A binder for this site has to reconcile two kinds of chemistry. The target, a DUF2947 domain-containing protein from Weeksellaceae, presents acidic side chains alongside aromatic and aliphatic ones. Covering nonpolar surface is generally favorable, but stripping water from the neighboring charges carries a cost unless they find new partners.

The target sequence is: MSNTIIKKTFYSEYFDEKIENIYLLDEDEASKLWSDKIDKSSNNFYKINDDNPIIYNSKNIGDWRNYYDSNNILGLQKFLKSILNWEKEELVFFCINKNTIITTLYHVFLENIFNFLELYDDCPILISHEKLECIYFTPLGNTFYSSYKI

The starting design, a 74-residue minibinder, is: MLLSREERRELYYAAFAEAARELEEQTGRPFPLDDAARERFVDAMDRTPVGGSSGGAIDPEVKLRIFRKLFVDR

A model of the two together, with the target as the first chain:
Amino acid sequence: MSNTIIKKTFYSEYFDEKIENIYLLDEDEASKLWSDKIDKSSNNFYKINDDNPIIYNSKNIGDWRNYYDSNNILGLQKFLKSILNWEKEELVFFCINKNTIITTLYHVFLENIFNFLELYDDCPILISHEKLECIYFTPLGNTFYSSYKI
Amino acid sequence: MLLSREERRELYYAAFAEAARELEEQTGRPFPLDDAARERFVDAMDRTPVGGSSGGAIDPEVKLRIFRKLFVDR
């Protein structure tokens, strides 16, 4: 199974035409990743039960829309880096729903964070390949951090 | 498509009013809804499932569930 470069997908218009290192996961791989890392019984964030640690361990760490509305991309990057101690080359997944997951390197995500956040007006979940923690971004601008270790 | 913060908030306000109307029809009792109740609903909606959320549509079952949880079922 192979991932598709984002520029060859329906999402191409959201990213700079020169971007080369952002990929849309194959739907079967996305579904498996969602079931393994997010929730076995739901298809999207909104159907995740309160007994899932992504939800019950979450805490509000700040407002992402304040940076977005003021066009302060460097501020948002710095905000996330102050919370997440992820390596810049770490593989990350931007999870829109069970069938739609975009993968890239953490630094590429940060460099294009406004483009990612413009993709969808829902609650996307950013996860790491290696770490058992996530950030999710709510439509009104709340940013939640959760660790879903036992 | 990303709505503005104001556009999204107005969507939640509409959902609050619609849920109150539907539950009044079901129970025969009005809910005395003030600004504080409306804001509690908005906060809960922003953290909870919203079906068909892209483009502004809210799942009718979700808004009723949130409203019941906050103001009816206590």

All structures and binding outcomes here are computed rather than measured. Each variant makes one change to the parent sequence, meaning the best binder design so far.

## Variant 1: D59E

D59E is predicted to be a neutral change. The aspartate, in a binder loop, has no steady partner, while the longer glutamate reaches target Y46 and forms a hydrogen bond. That contact brings no apparent advantage, so D59 stays.

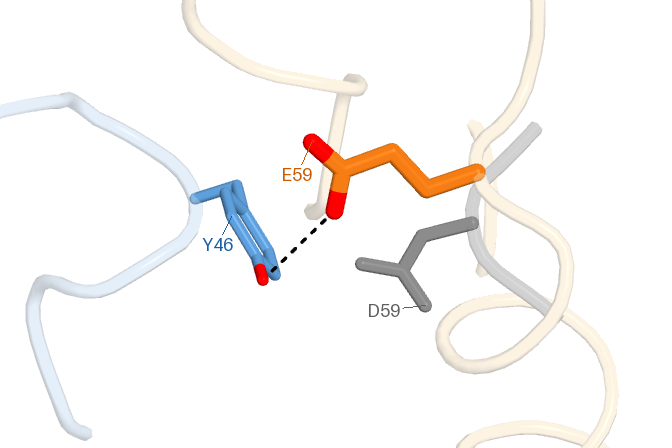
D59E beside target Y46, with the old side chain in gray, the new one in orange and the target in blue. Each close-up shows one of several predicted models, with close polar atoms joined by dashes; the text goes by what most predictions agree on, which may be fewer bonds.

## Variant 2: L2V

The takeaway for L2V is that predicted binding deteriorates. In the binder's N-terminal loop, leucine nestles against target W64, R65, Y68, E118 and D121. With valine, the complex cannot be modelled confidently, perhaps because the shorter side chain cannot span this patch. L2 is kept.

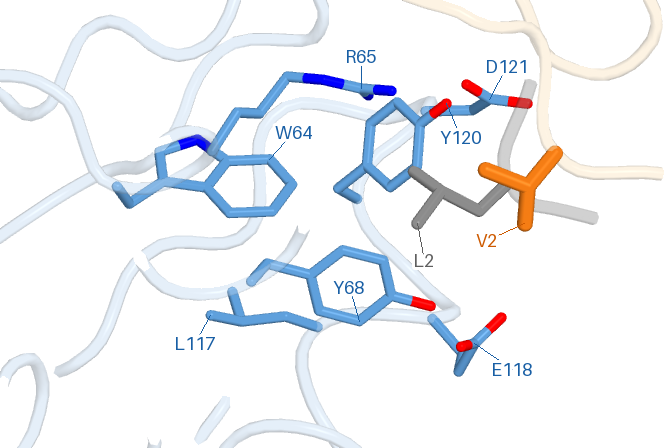
L2V among target W64, R65, Y68, E118 and D121.

## Variant 3: R5E

Modelled binding strength for R5E is lower than for the parent sequence. From the binder's first helix, R5 forms salt bridges with target D63 and D69, lies against R65, and hydrogen-bonds to N66 and the L140 backbone. Glutamate gives no reliable binding geometry, plausibly because it brings negative charge to an acidic patch. R5 remains.

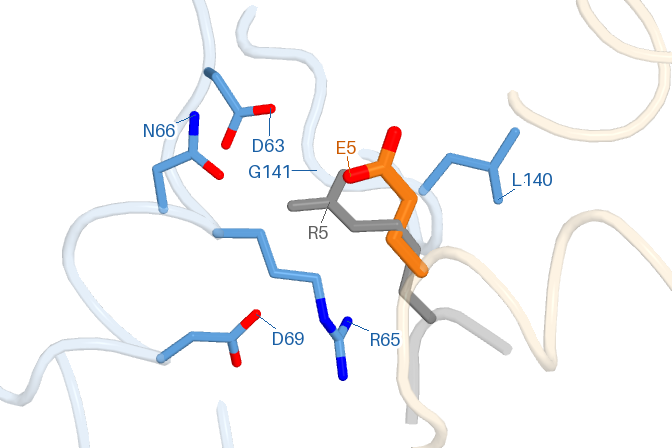
R5E with target D63, R65, N66, D69 and L140.

## Variant 4: R5M

As a result of R5M, predicted affinity decreases, and the binder's placement is again uncertain. Methionine is long and uncharged, but cannot reproduce arginine's salt bridges or hydrogen-bond donors. This suggests that avoiding repulsion is not enough and that the polar network itself matters. Arginine is retained.

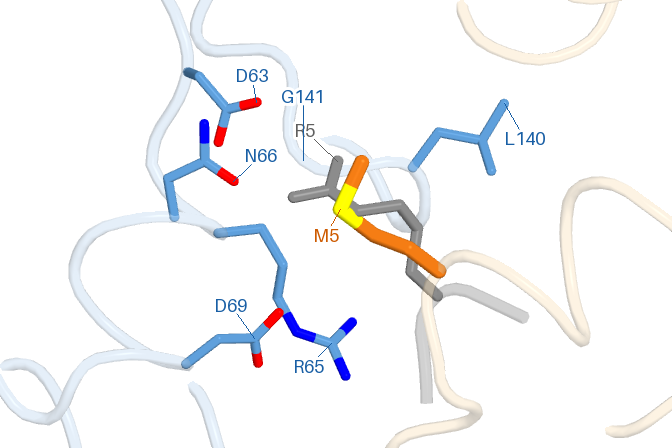
R5M near target D63, R65, N66, D69 and L140.

## Variant 5: D46I

The computed verdict on D46I is a loss. D46, in the binder's second helix, hydrogen-bonds to target T138, N142 and the backbone of L140, a residue it also rests against. Isoleucine's side chain cannot accept hydrogen bonds, which may explain why no dependable complex emerges. The change is dropped.

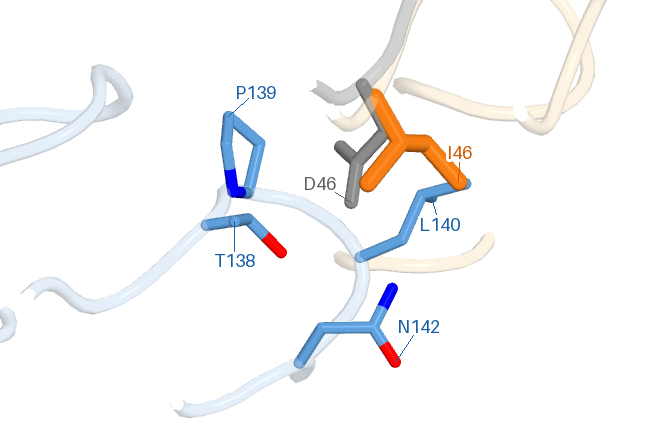
D46I laid onto the parent's pose, with target T138, P139, L140 and N142.

## Variant 6: P49K

P49K is expected to make a worse binder. This loop proline sits against target Y46 and K47, whereas the lysine variant has no convincing fit. A positive charge near target K47 could be responsible, though that is only an inference. The parent sequence stands.

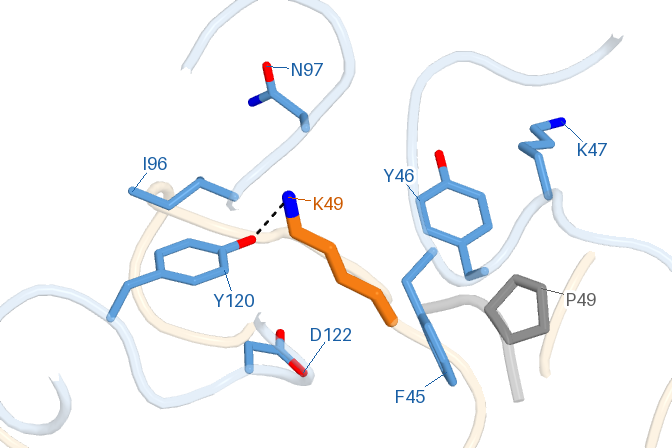
P49K with target residues including F45, Y46, K47 and D122.

## Variant 7: L2A

For L2A, the message is that modelled binding weakens. Alanine removes most of the side chain that meets target W64, R65 and Y68, and the binder cannot be placed with confidence. Together with valine, it suggests that this position needs leucine's reach. L2 stays.

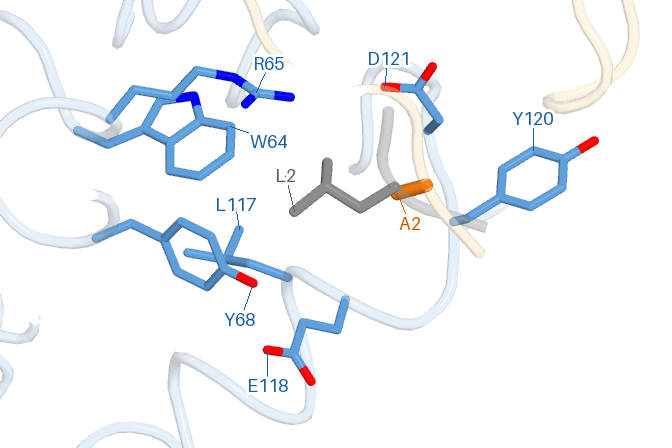
L2A laid onto the parent's pose, among target W64, R65, Y68 and Y120.

## Variant 8: P49G

Predicted binding strength for P49G is far higher than for the parent sequence. Glycine gives up proline's packing against target Y46 and K47 and only grazes D122, C123 and P139. The gains appear elsewhere: binder S53 hydrogen-bonds to target D121, while target Y46 gains a hydrogen bond with binder D59 and packing from binder V62.

Proline restricts the backbone and glycine frees it, so the loop can probably settle in a way that brings other residues into contact. P49G enters the parent sequence.

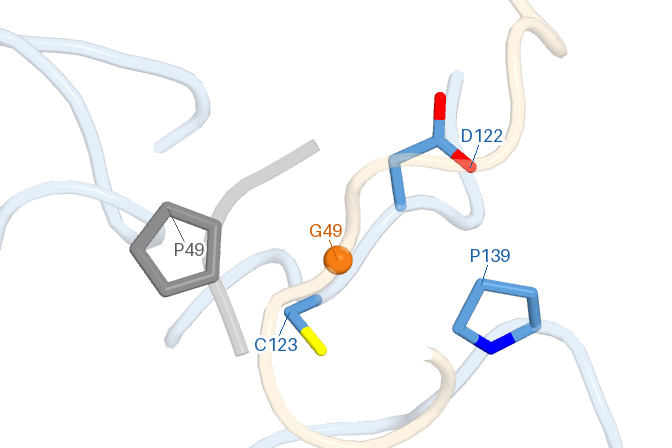
P49G with the old binder laid onto the new pose, near target D122, C123 and P139.

## Variant 9: T48Y

With T48Y, computed affinity falls sharply. At the end of the binder's second helix, threonine only brushes target F45, Y46 and C123. Light contact need not mean spare room: the tyrosine variant lacks a reliable placement, possibly because its ring crowds the interface. T48 is kept.

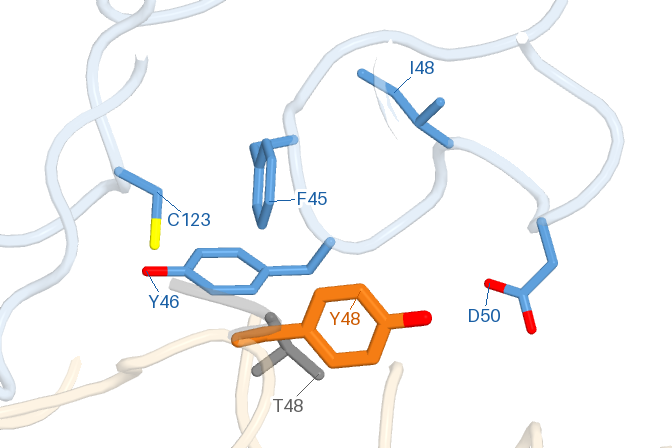
T48Y beside target F45, Y46, I48, D50 and C123.

## Variant 10: L3Q

The predicted verdict on L3Q is neutral. Either residue at this binder loop position hydrogen-bonds to target R65 through its backbone, which probably explains why the side chain matters little. L3 remains.

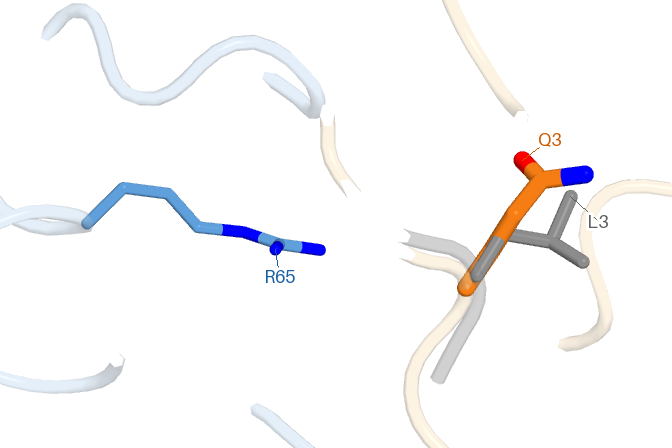
L3Q next to target R65.

## Variant 11: D46N

D46N is predicted to make a far worse binder. Asparagine nearly matches aspartate in size, yet a confident complex is lost. Swapping an acceptor oxygen for a donor group and removing the charge probably spoils the hydrogen bonds to target T138, N142 and the L140 backbone. Aspartate stays.

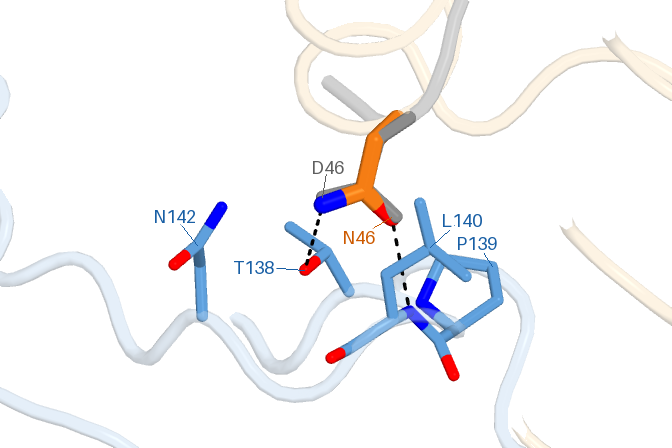
D46N with target T138, P139, L140 and N142.

## Variant 12: G49E

The takeaway for G49E is that modelled binding deteriorates greatly. Glycine lies just within reach of target D122, C123 and P139, while glutamate leaves the binding geometry unresolved. It may repel D122, or restrict a loop that fares better with glycine than with proline or lysine too. G49 is retained.

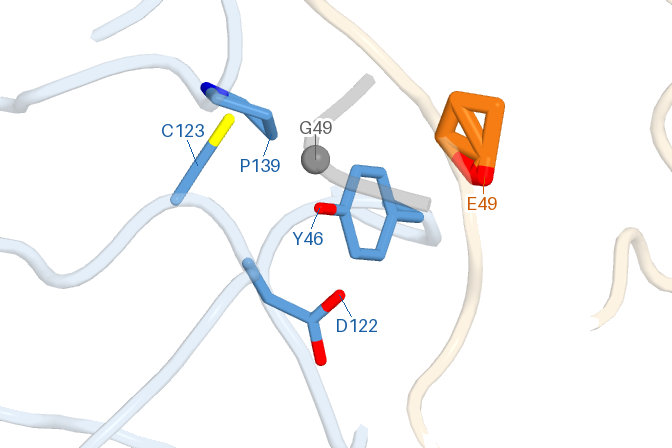
G49E near target Y46, D122, C123 and P139.

## Variant 13: R8Y

Computed binding strength for R8Y is higher than for the parent sequence. R8, in the binder's first helix, forms salt bridges with target D121 and D122 and touches P139 and L140, but also sits near the positive charge of target R65. Tyrosine instead packs against target Y120 and P139.

Nearby, binder M1 gains a backbone hydrogen bond with target Y120, binder L2 trades target E118 and D121 for Y120, and binder R5 adds packing against target L140. Aromatic packing and relief of repulsion plausibly outweigh the lost salt bridges. R8Y is carried forward with P49G.

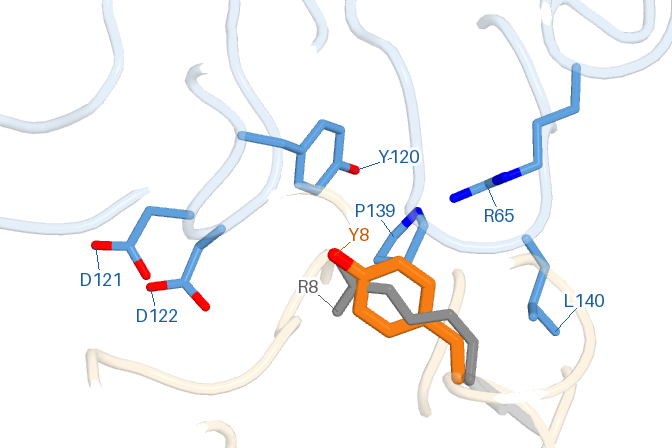
R8Y among target R65, Y120, D121, D122, P139 and L140.

## Variant 14: V62F

As a result of V62F, expected affinity decreases. Both side chains meet target Y46 from the binder's third helix, but other contacts shift. Binder V50 moves from target Y46 to P139, and binder G49 loses a backbone hydrogen bond that the parent makes with target C123. New hydrogen bonds from binder R47 and S54 apparently do not compensate. The larger ring may displace the loop, and V62 stays.

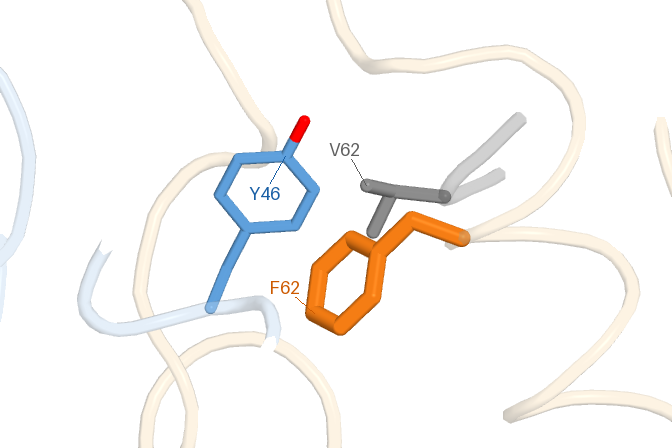
V62F beside target Y46.

## Variant 15: D46E

The modelled verdict on D46E is a large loss. Glutamate keeps the hydrogen bonds to target T138, N142 and L140, so local contacts do not explain it. Elsewhere, binder G49 and G51 lose backbone hydrogen bonds to target C123 and D122, and binder R5 approaches the like charge of target R65. The extra methylene may shift the binder at a cost greater than its gains, which include a salt bridge from binder D59 to target K47. D46 is kept.

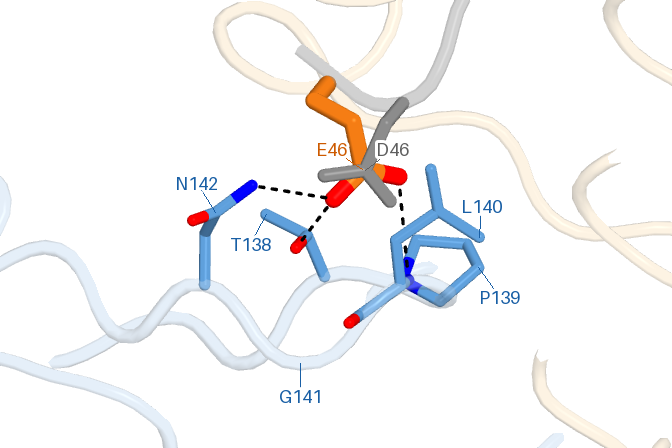
D46E with target T138, P139, L140, G141 and N142.

## Variant 16: M1V

M1V is expected to leave binding about the same. The binder's first residue pairs its backbone with that of target Y120, a hydrogen bond that valine preserves. The side chain seems secondary here, and methionine remains.

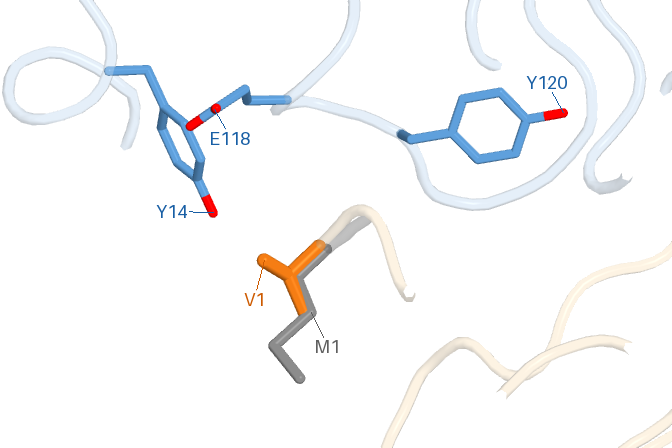
M1V near target Y14, E118 and Y120.

## Variant 17: V62D

The upshot of V62D is that predicted binding weakens. Valine's packing against target Y46 gives way to contact and a salt bridge with target K47, which also pairs with binder D59. Binder G52 and S54 gain backbone hydrogen bonds, but binder R47, G49 and G51 lose their bonds to target I55, C123 and D122, respectively. As with phenylalanine, disturbing the loop seems to cost more than the new contacts return. Valine is retained.

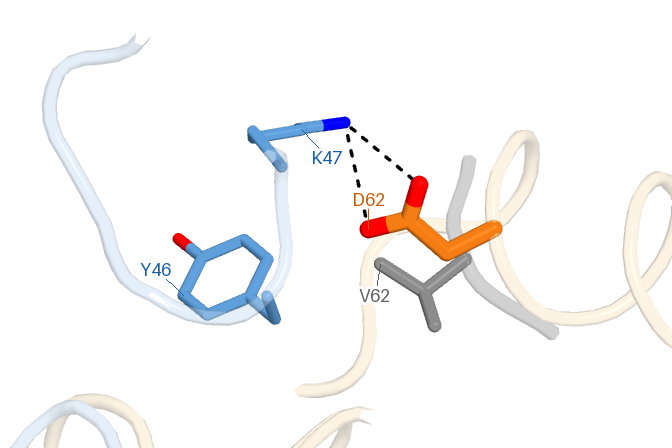
V62D beside target Y46 and K47.

## Variant 18: D46H

With D46H, computed affinity drops steeply, and no trustworthy placement is found. Histidine's bulky, mostly neutral ring probably cannot mimic the compact carboxylate held by target T138, N142 and the L140 backbone. The parent sequence is unchanged.

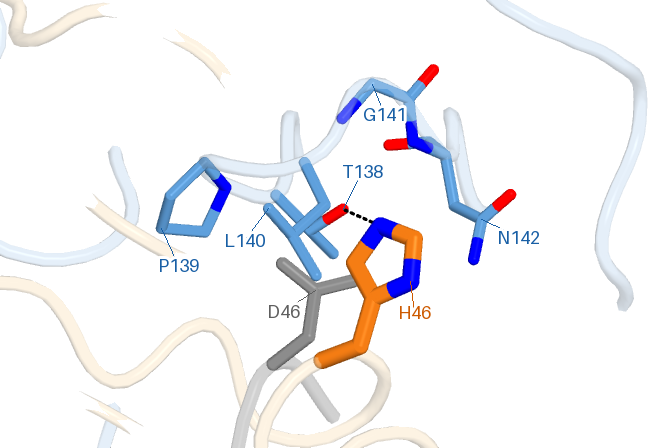
D46H among target T138, P139, L140, G141 and N142.

## The resulting design

The best design combines P49G and R8Y. Its interface is modelled confidently, and it is predicted to bind far better than the starting design.

Its sequence is: MLLSREEYRELYYAAFAEAARELEEQTGRPFPLDDAARERFVDAMDRTGVGGSSGGAIDPEVKLRIFRKLFVDR

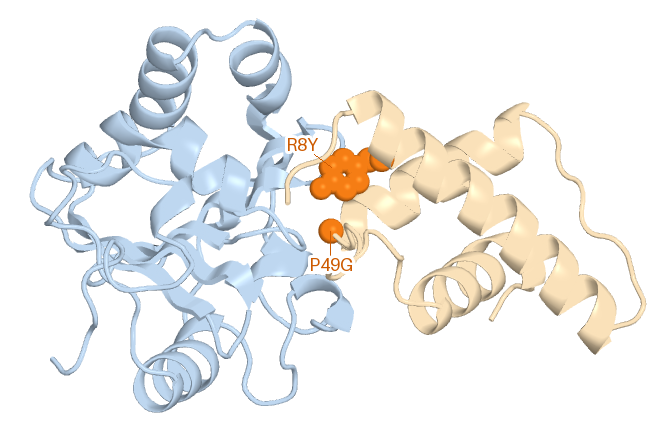
The whole final complex, with the target in pale blue, the binder in pale orange and the P49G and R8Y changes as orange spheres.

The predictions favor a binder with precisely matched polar anchors. Arginine at position 5 suits target D63, N66 and D69, while aspartate at 46 suits target T138, N142 and the L140 backbone. Both charge and length appear to matter at 46, since even asparagine and glutamate fare far worse.

Around these anchors, the models prefer leucine at binder position 2 against target W64, R65, Y68 and Y120, tyrosine at 8 against Y120 and P139, and a compact, nonpolar valine at 62 against Y46. Glycine is favored at 49, where the binder's loop backbone meets target D122 and C123. Binder R9 and Y12 also cover target L140, binder R47 lies against target F144, and binder K69 pairs with target D50, but no variant tests their importance.

Binder positions 1, 3 and 59 tolerate the changes tried without benefiting. The predictions argue against shortening L2, replacing R5 or D46, putting a large ring at 48 or 62, and placing a charge at 49 or 62, even when that charge gains a salt bridge.